# A nanobody against a MoaD/ThiS family protein

A binder at this site faced a mixed chemical problem: covering exposed nonpolar side chains, satisfying the backbone of a glycine-rich tail, and accommodating nearby charges. The target, a MoaD/ThiS family protein from Sphingobacterium, presented all three, and the binder was a nanobody of 122 residues.

Target sequence: MKIKVRAFGPLLDVMESEFFVEASDTKALVDVLIQQFPGMADRKIAVAVNGKITNTLVKLQDQDTVALLPPYSGG

Starting nanobody: QVQLVETGGGLVQAGGSLRLSCAASGNIYGILIMGWYRQAPGKQRELVAAIIDGGGTFYADSVQGRFTISRDNAKNAVYLQMNSLTPEDTAVYFCNAIVVKPSDPRDLDEYWGQGTQVTVSS

This is the structural model for those sequences.
């Protein structure tokens, strides 16, 4: 699955604001990003799929957009 | 389109408190995150605090325990309570929102306020 990634906030110090990755679900996507950008492993990130924040594994479809939002605590 | 209006900035002595407010108006649908950034003269703009849809929060290490972000979903507003202020908190504070477009949830818009000056004197 070819997924568009949109990064916001402090993540722009580590990665581009928009790029594509291959991933079948949100966990696989985050794992790929941590491998490419190890600084992400130590922080929590809010993940949104097609404009909806998710706290669970979401299967991704081709051309889905995943937004990486500033880290958060609690929850 | 969305407009963000900040209020609550000003001059305060060290140890004092201020409360910033940011109200979003316009065609508001699906706000993912709202937050506050700040920029001191000669420094890069930095994220200070943010609150996501669902209530999770983030604070920069330098403000943890002193600042509290909260959100009023009925008013599409976010607030930053700033306590125990020090001169290092002096900056222009900007409200920021990331919003989902109603017509295509894959499209995200980012909005910024005009900024409000916070000055902390020693």
């Amino acid at each position: 699955m070819k997924i568009k990634v949109r990064a916001f906030g402090p993540l722009l110090d580590v990665m581009e604001s928009e790029f594509f990755v291959e991933a079948s679900d949100t966990k696989a996507l985050v794992d790929v990003l941590i491998q490419q950008f190890p600084g992400m492993a130590d922080r929590k990130i809010a993940v949104a799929v097609n404009g909806k924040i998710t706290n669970t594994l979401v299967k991704l479809q081709d051309q889905d957009t995943v937004a990486l939002l500033p880290p958060y605590s609690g929850g | 389109q969305v407009q963000l209006v900040e209020t609550g900035g000003g001059l305060v002595q060290a140890g004092g408190s201020l409360r910033l407010s940011c109200a979003a108006s316009g065609n508001i649908y699906g706000i993912l995150i709202m937050g506050w950034y700040r920029q001191a003269p000669g420094k890069q703009r930095e994220l200070v605090a943010a609150i996501i849809d669902g209530g999770g929060t983030f604070y920069a290490d330098s403000v943890q325990g002193r600042f509290t972000i909260s959100r009023d979903n009925a008013k599409n507003a976010v607030y930053l309570q700033m306590n125990s202020l020090t001169p290092e908190d002096t900056a222009v504070y900007f409200c920021n929102a990331i919003v989902v477009k109603p017509s295509d949830p894959r499209d995200l818009d980012e909005y910024w306020g005009q900024g409000t000056q916070v000055t902390v004197s020693s």

Every structure and binding effect described here was computed, and none was measured. Residues are numbered sequentially along each chain, rather than by an antibody convention. Each variant was made from the best design so far, called the parent, and compared with it.

## The phenylalanine patch and the tail

The first change was E110→H, in the binder's CDR3, where the glutamate lay against target F8. The predicted association deteriorated. No reliable pose emerged, so the contacts offered no explanation, and the glutamate stayed.

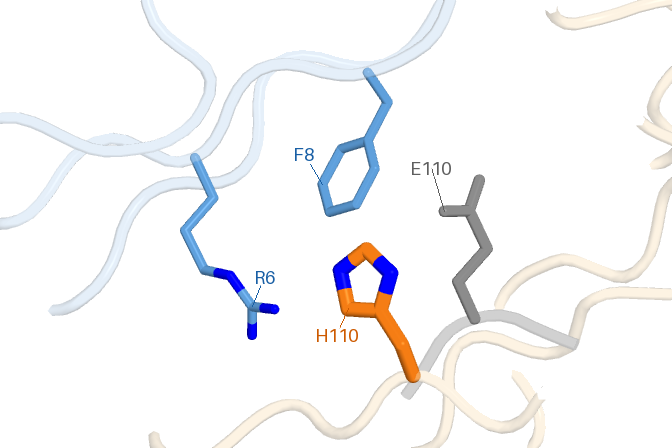
E110→H near target R6 and F8, with the old side chain gray, the new one orange and target residues blue. Here and below, any dashes link polar atoms that lie close in one sampled model; only those that persist from model to model count as bonds in the text.

T57→S altered a CDR2 residue that hydrogen-bonded to target S73 in the tail. The computed effect on binding was essentially null. Serine kept the backbone-to-backbone bond, though another bond to S73 disappeared, suggesting that the main chain mattered more than threonine's methyl group. The parent was retained.

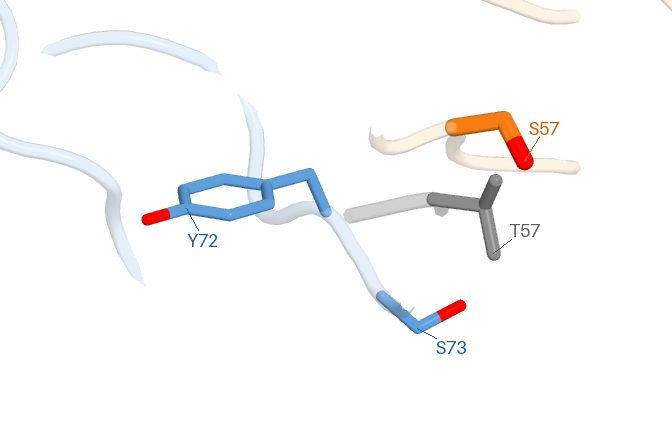
T57→S beside target Y72 and S73.

The next variant combined T57→S with I52→W, replacing a CDR2 isoleucine that rested on target I53 and Y72. The pair was predicted to be affinity-neutral. Tryptophan additionally reached target A46 and L69 through P71, but binder L32 and I33 lost their contacts with L69 and P70. The large ring may simply have taken over surface from its neighbors, and neither change was kept.

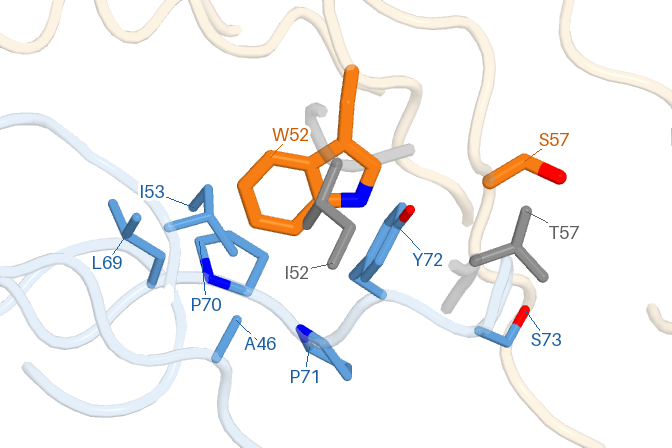
I52→W and T57→S among target A46, I53 and L69 through S73.

L32→W, F58→Y and L108→Q came together. Binder L32, in CDR1, had covered target A48, I53 and L69; F58, in CDR2, touched P71; and L108, in CDR3, touched F8. Incorporating them was expected to reduce affinity sharply. The discarded variant had no dependable pose, and the blame could not be divided among its changes.

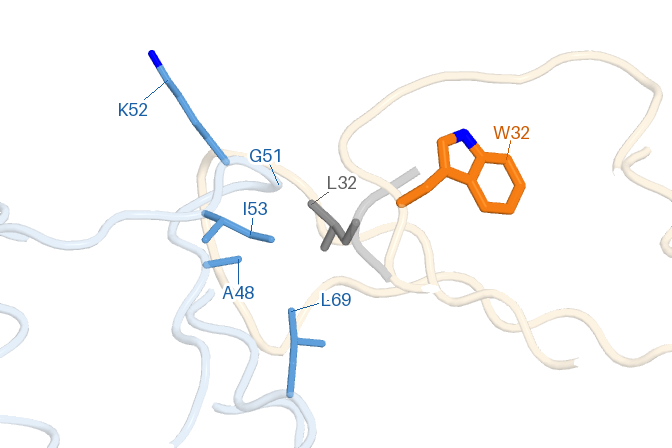
L32→W laid onto the parent's pose, near target A48, G51, I53 and L69.

## The rim of the site

G56→R added a long side chain where a CDR2 glycine had only grazed target Y72 and S73. The variant was modelled to bind about as tightly as the parent. Arginine settled against Y72, perhaps at too great a cost in flexibility to give a net gain, and was not adopted.

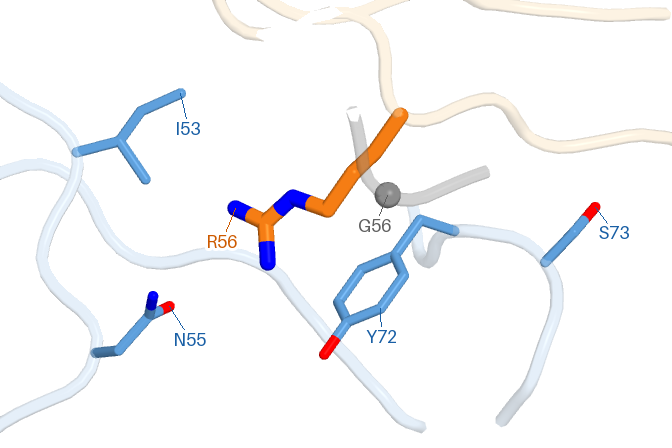
G56→R near target Y72 and S73.

R106→H replaced a CDR3 arginine lying on target N50 and T65. Were the binder to take it on, the prediction was for little change in binding. Histidine kept N50 and gave up T65, implying that the latter contact was dispensable. Arginine remained.

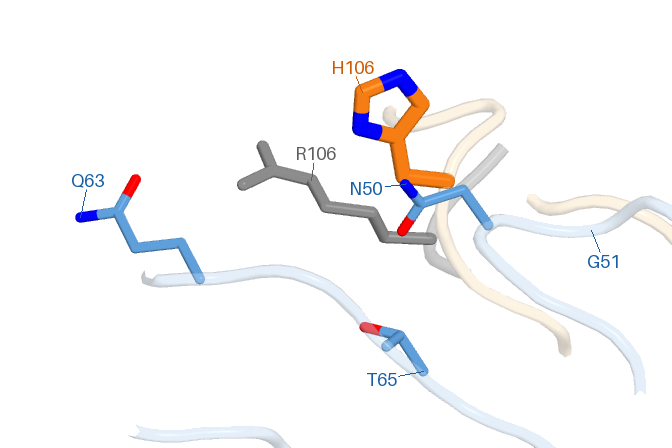
R106→H near target N50 and T65.

F58→G removed the ring that rested on target P71, while K101→R altered a CDR3 lysine with no persistent target contact. With both, the predicted association improved, and this variant became the parent. G58 merely skirted the tail, but binder L47 now met P71, and binder D107 formed salt bridges with target K4 and R6. R101 itself sat near the like charge of R6. Removing the ring may have let the surfaces settle together, although neither change was tested alone.

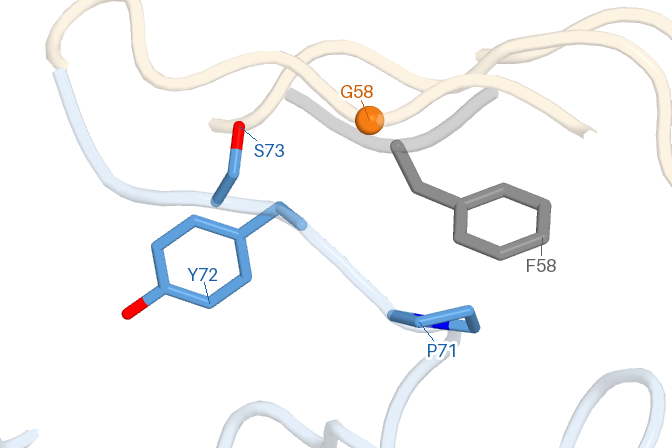
F58→G beside target P71, Y72 and S73.

## The nonpolar center

I52→T put a smaller, polar residue in place of the isoleucine on target I53 and Y72. Its computed effect on binding was strongly favorable, and it was carried forward. Threonine preserved both contacts, while backbone hydrogen bonds appeared elsewhere: binder R106 to target G51, and the binder's E110 to the main chain of target G9. A compact, branched side chain probably kept the useful packing while allowing better seating across the interface.

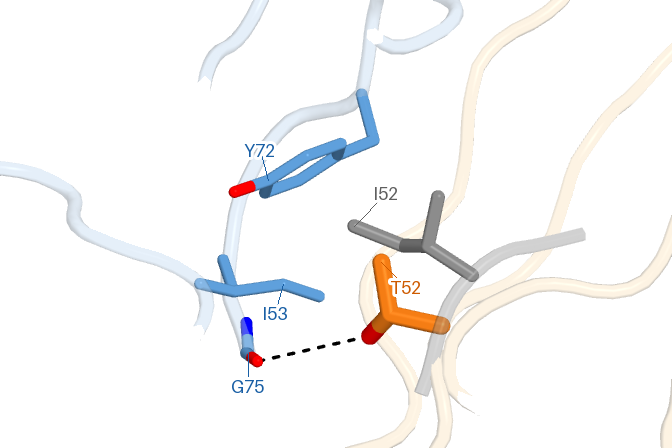
I52→T with target I53, Y72 and G75.

I98→L rearranged a CDR3 side chain that touched target F8 and L69. The change was predicted to enhance affinity and entered the parent. Leucine kept F8, while binder L32 picked up L69 and binder T57 lost one bond to S73. Since the isomers are equally large, shape was the likely cause.

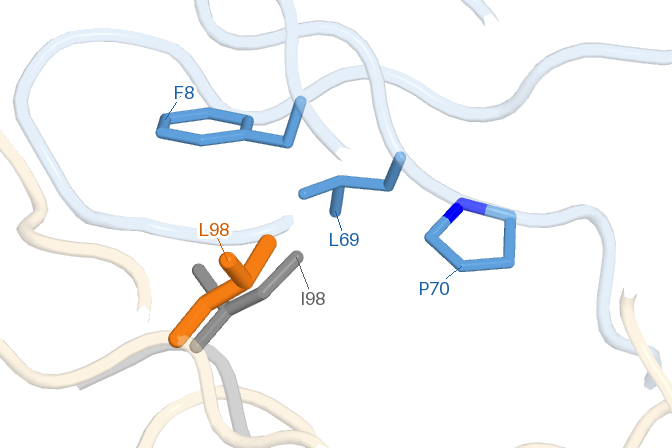
I98→L with target F8, L69 and P70.

I28→V and L32→V in CDR1 accompanied D53→S in CDR2. Binder I28 had no lasting contact, L32 lay on target I53 and L69, and D53 brushed target I53. Incorporating the set was expected to boost affinity, so all were kept. V32 retained only I53, and V28 and S53 made no stable contacts. Farther away, binder R106 gained a salt bridge to target D64, and binder L108 met A67. The trimming may have eased the fit, but no single change could be credited.

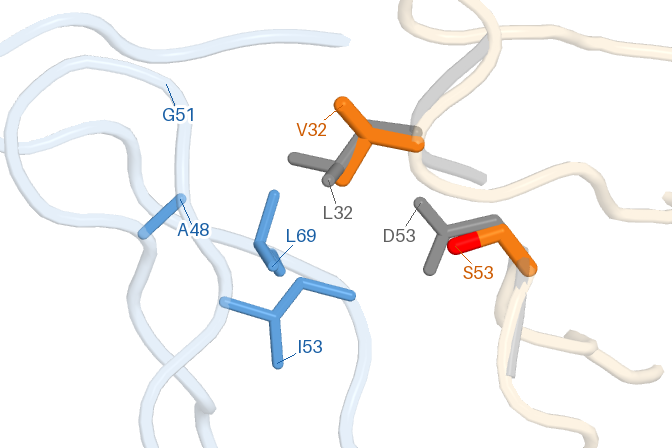
L32→V and D53→S near target A48, G51, I53 and L69.

## The proline pair and its flanks

G55→Y, G56→I and T57→D rebuilt the CDR2 turn. The glycines had lightly touched the target's tail, and T57 had paired with the backbone of S73. This variant was modelled to bind far less tightly than the parent and was dropped. None of the new residues held a target contact. The turn had probably changed shape, though the earlier tolerance of arginine at 56 argued against a strict need for glycine there.

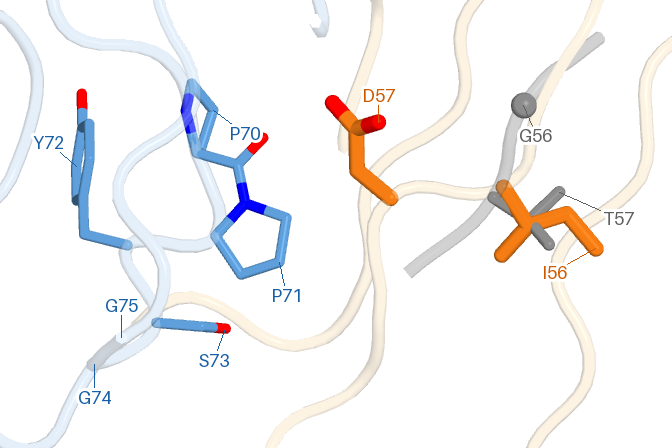
T57→D and G56→I along target P70 through G75.

G58→D was paired with E110→D. The glycine had skimmed target P71 and Y72, while the glutamate touched F8 and bonded to the backbone of G9. Were the binder to adopt both, a large loss of binding was predicted. The pose shifted, the G9 bond vanished, and binder I33, Y37 and L47 left target P70, P10 and P71, respectively. Aspartate may have been too short at 110, unwelcome beside the prolines at 58, or both. The parent stood.

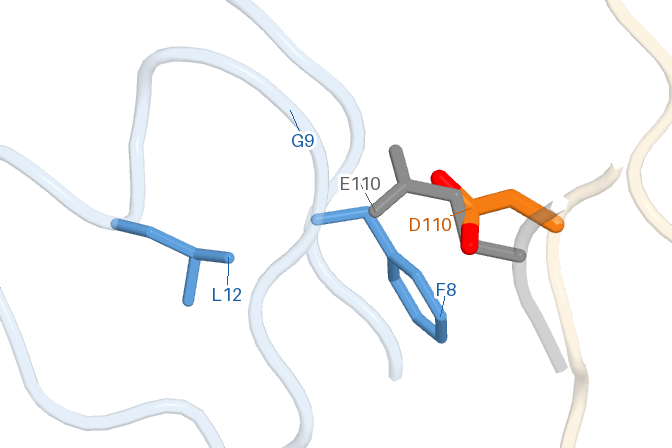
E110→D near target F8, G9 and L12.

A50→L enlarged a CDR2 alanine resting on target P70, and T57→H replaced the backbone partner of S73. With these changes, the predicted association deteriorated severely, and both were set aside. H57 preserved the backbone bond and L50 reached Y72, but binder I33 moved off P70, L47 lost P71, and W112 lost target G9. Crowding by leucine was plausible, although histidine could not be excluded.

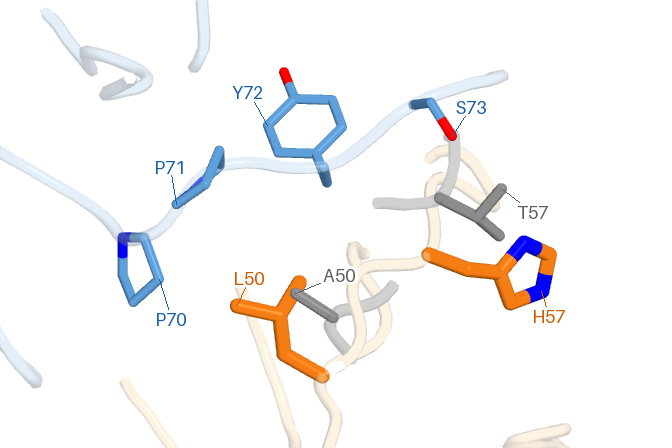
A50→L and T57→H beside target P70 through S73.

G58→L, made alone, filled the position that had scarcely touched target P71 and Y72. Its computed effect was strongly unfavorable, and glycine stayed. Leucine contacted P70, P71 and Y72, but binder L47 and A50 lost their hold on the prolines. Bulk here, accommodated as phenylalanine in the starting design, apparently obstructed the fit that had since developed.

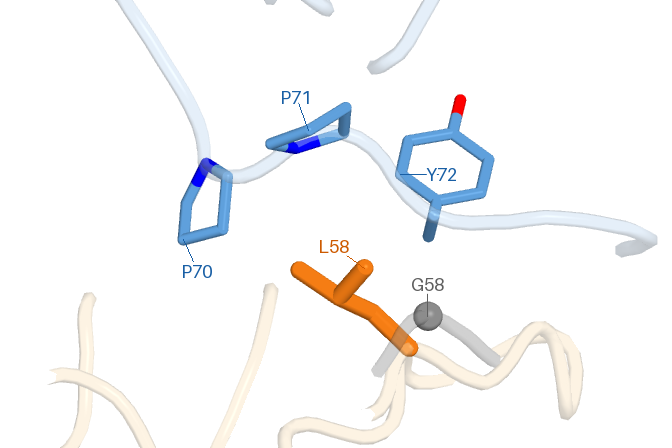
G58→L against target P70, P71 and Y72.

L98→F placed an aromatic ring where leucine had met target F8. The change was predicted to reduce affinity greatly and was rejected. Phenylalanine also reached target L69 and P70, while binder W112 lost G9. The rigid ring may have wedged apart surfaces that the smaller aliphatic residues allowed to meet.

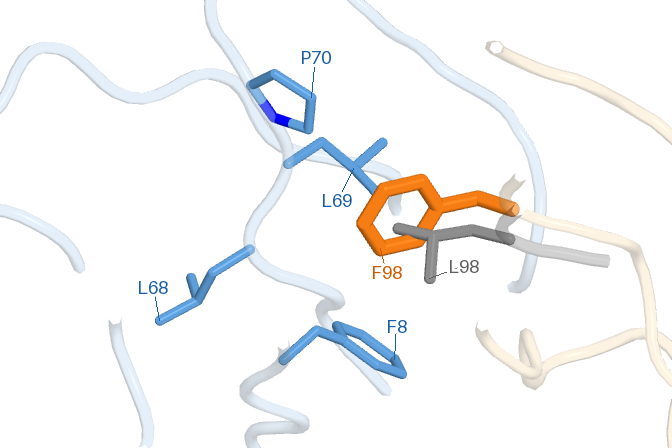
L98→F among target F8, L69 and P70.

## The polar edge and the tail

P105→Y replaced a CDR3 proline in glancing contact with target N50 and G51. Incorporating it was expected to reduce affinity, so proline was retained. Tyrosine made no closer contact, and the salt bridge between binder R106 and target D64 disappeared. Proline's restricted backbone may have helped to organize the loop.

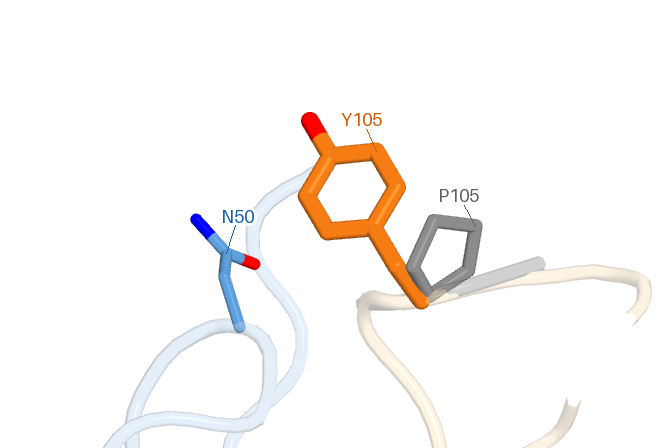
P105→Y near target N50.

R106→N shortened an arginine that by then touched target N50, bonded to the backbones of G51 and Q63, and paired with D64. The variant was modelled to bind about as tightly as the parent, which was kept. Asparagine preserved only the N50 contact and the backbone bond to G51. As with histidine earlier, arginine's reach seemed to add little, so the lost salt bridge was unlikely to explain the P105→Y result by itself.

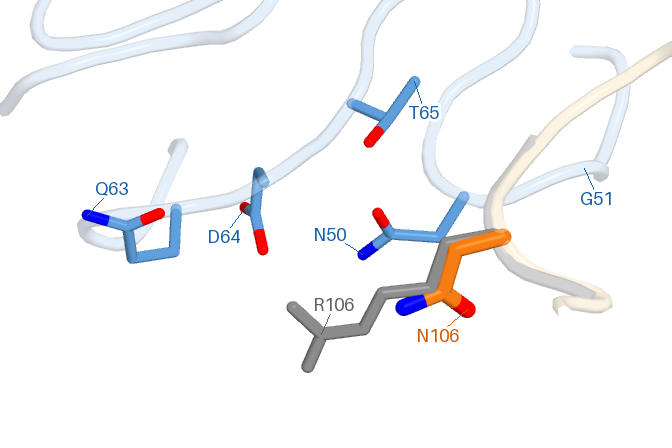
R106→N near target N50, G51, Q63 and D64.

T52→S, G58→D and P105→K were then combined. In this parent, T52 lay on target I53 and Y72 and bonded to the backbone of G75; G58 and P105 made only marginal contacts. Were the binder to take on the set, the predicted result was a loss of binding. Serine merely brushed I53, D58 met P71, K105 remained peripheral, and binder A50 lost P70. Threonine's methyl group may have been missed, but any of the changes could have contributed, and none was kept.

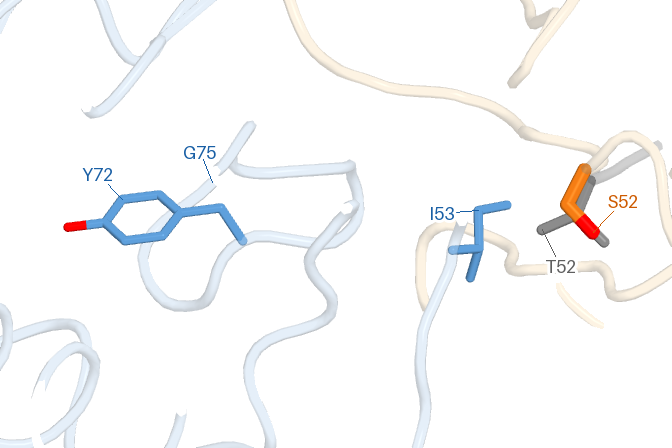
T52→S near target I53, Y72 and G75.

D104→E lengthened a CDR3 aspartate that just reached target K4. The predicted association held roughly level, leaving the parent in place. Glutamate found no stable partner, and binder R106 lost its bridge to target D64, again suggesting that this salt bridge contributed little.

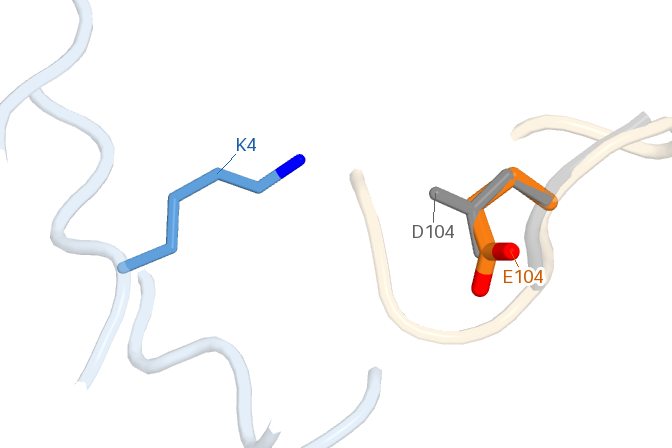
D104→E near target K4.

## The interface as a whole

The best design carried I28→V, L32→V, I52→T, D53→S, F58→G, I98→L and K101→R. It had a confidently modelled interface and was predicted to bind far better than the starting nanobody.

Final nanobody: QVQLVETGGGLVQAGGSLRLSCAASGNVYGIVIMGWYRQAPGKQRELVAAITSGGGTGYADSVQGRFTISRDNAKNAVYLQMNSLTPEDTAVYFCNALVVRPSDPRDLDEYWGQGTQVTVSS

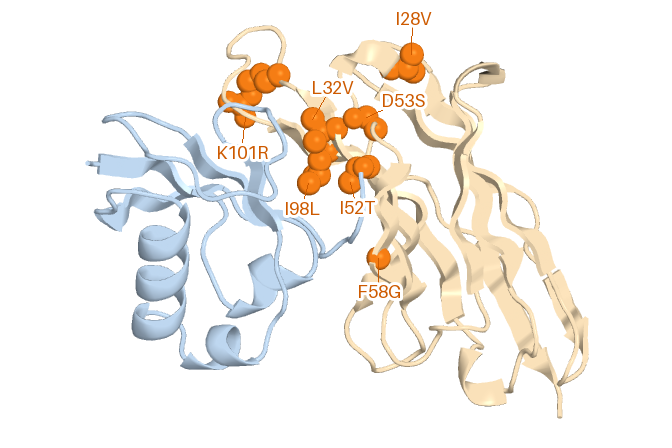
The final complex, with the target pale blue, the binder pale orange and side chains that differ from the start as orange spheres.

The predictions favored close packing by modest side chains. Target F8 was best served by leucine at binder position 98, and target I53 and Y72 by threonine at 52, with V32 also on I53. Target P70 and P71 were covered by binder I33, L47 and A50, with glycine at 58 leaving them room. Binder Y37 and W112 covered target P10 and G9.

Around this core, the modelled interface relied on backbone recognition: binder E110 to target G9, T52 to G75, and the main chains of 57 and 106 to S73 and G51. Proline was preferred at 105. Binder D107 complemented target K4 and R6, although it was never varied, while the side chains at 104 and 106 appeared tolerant.

The predictions argued against bulk at 58 or an aromatic ring at 98, and against replacing E110. Less certainly, they disfavored enlarging 32 or 50, or rebuilding the turn at 55 to 57. On this target, a larger side chain often gained its contacts at the expense of its neighbors.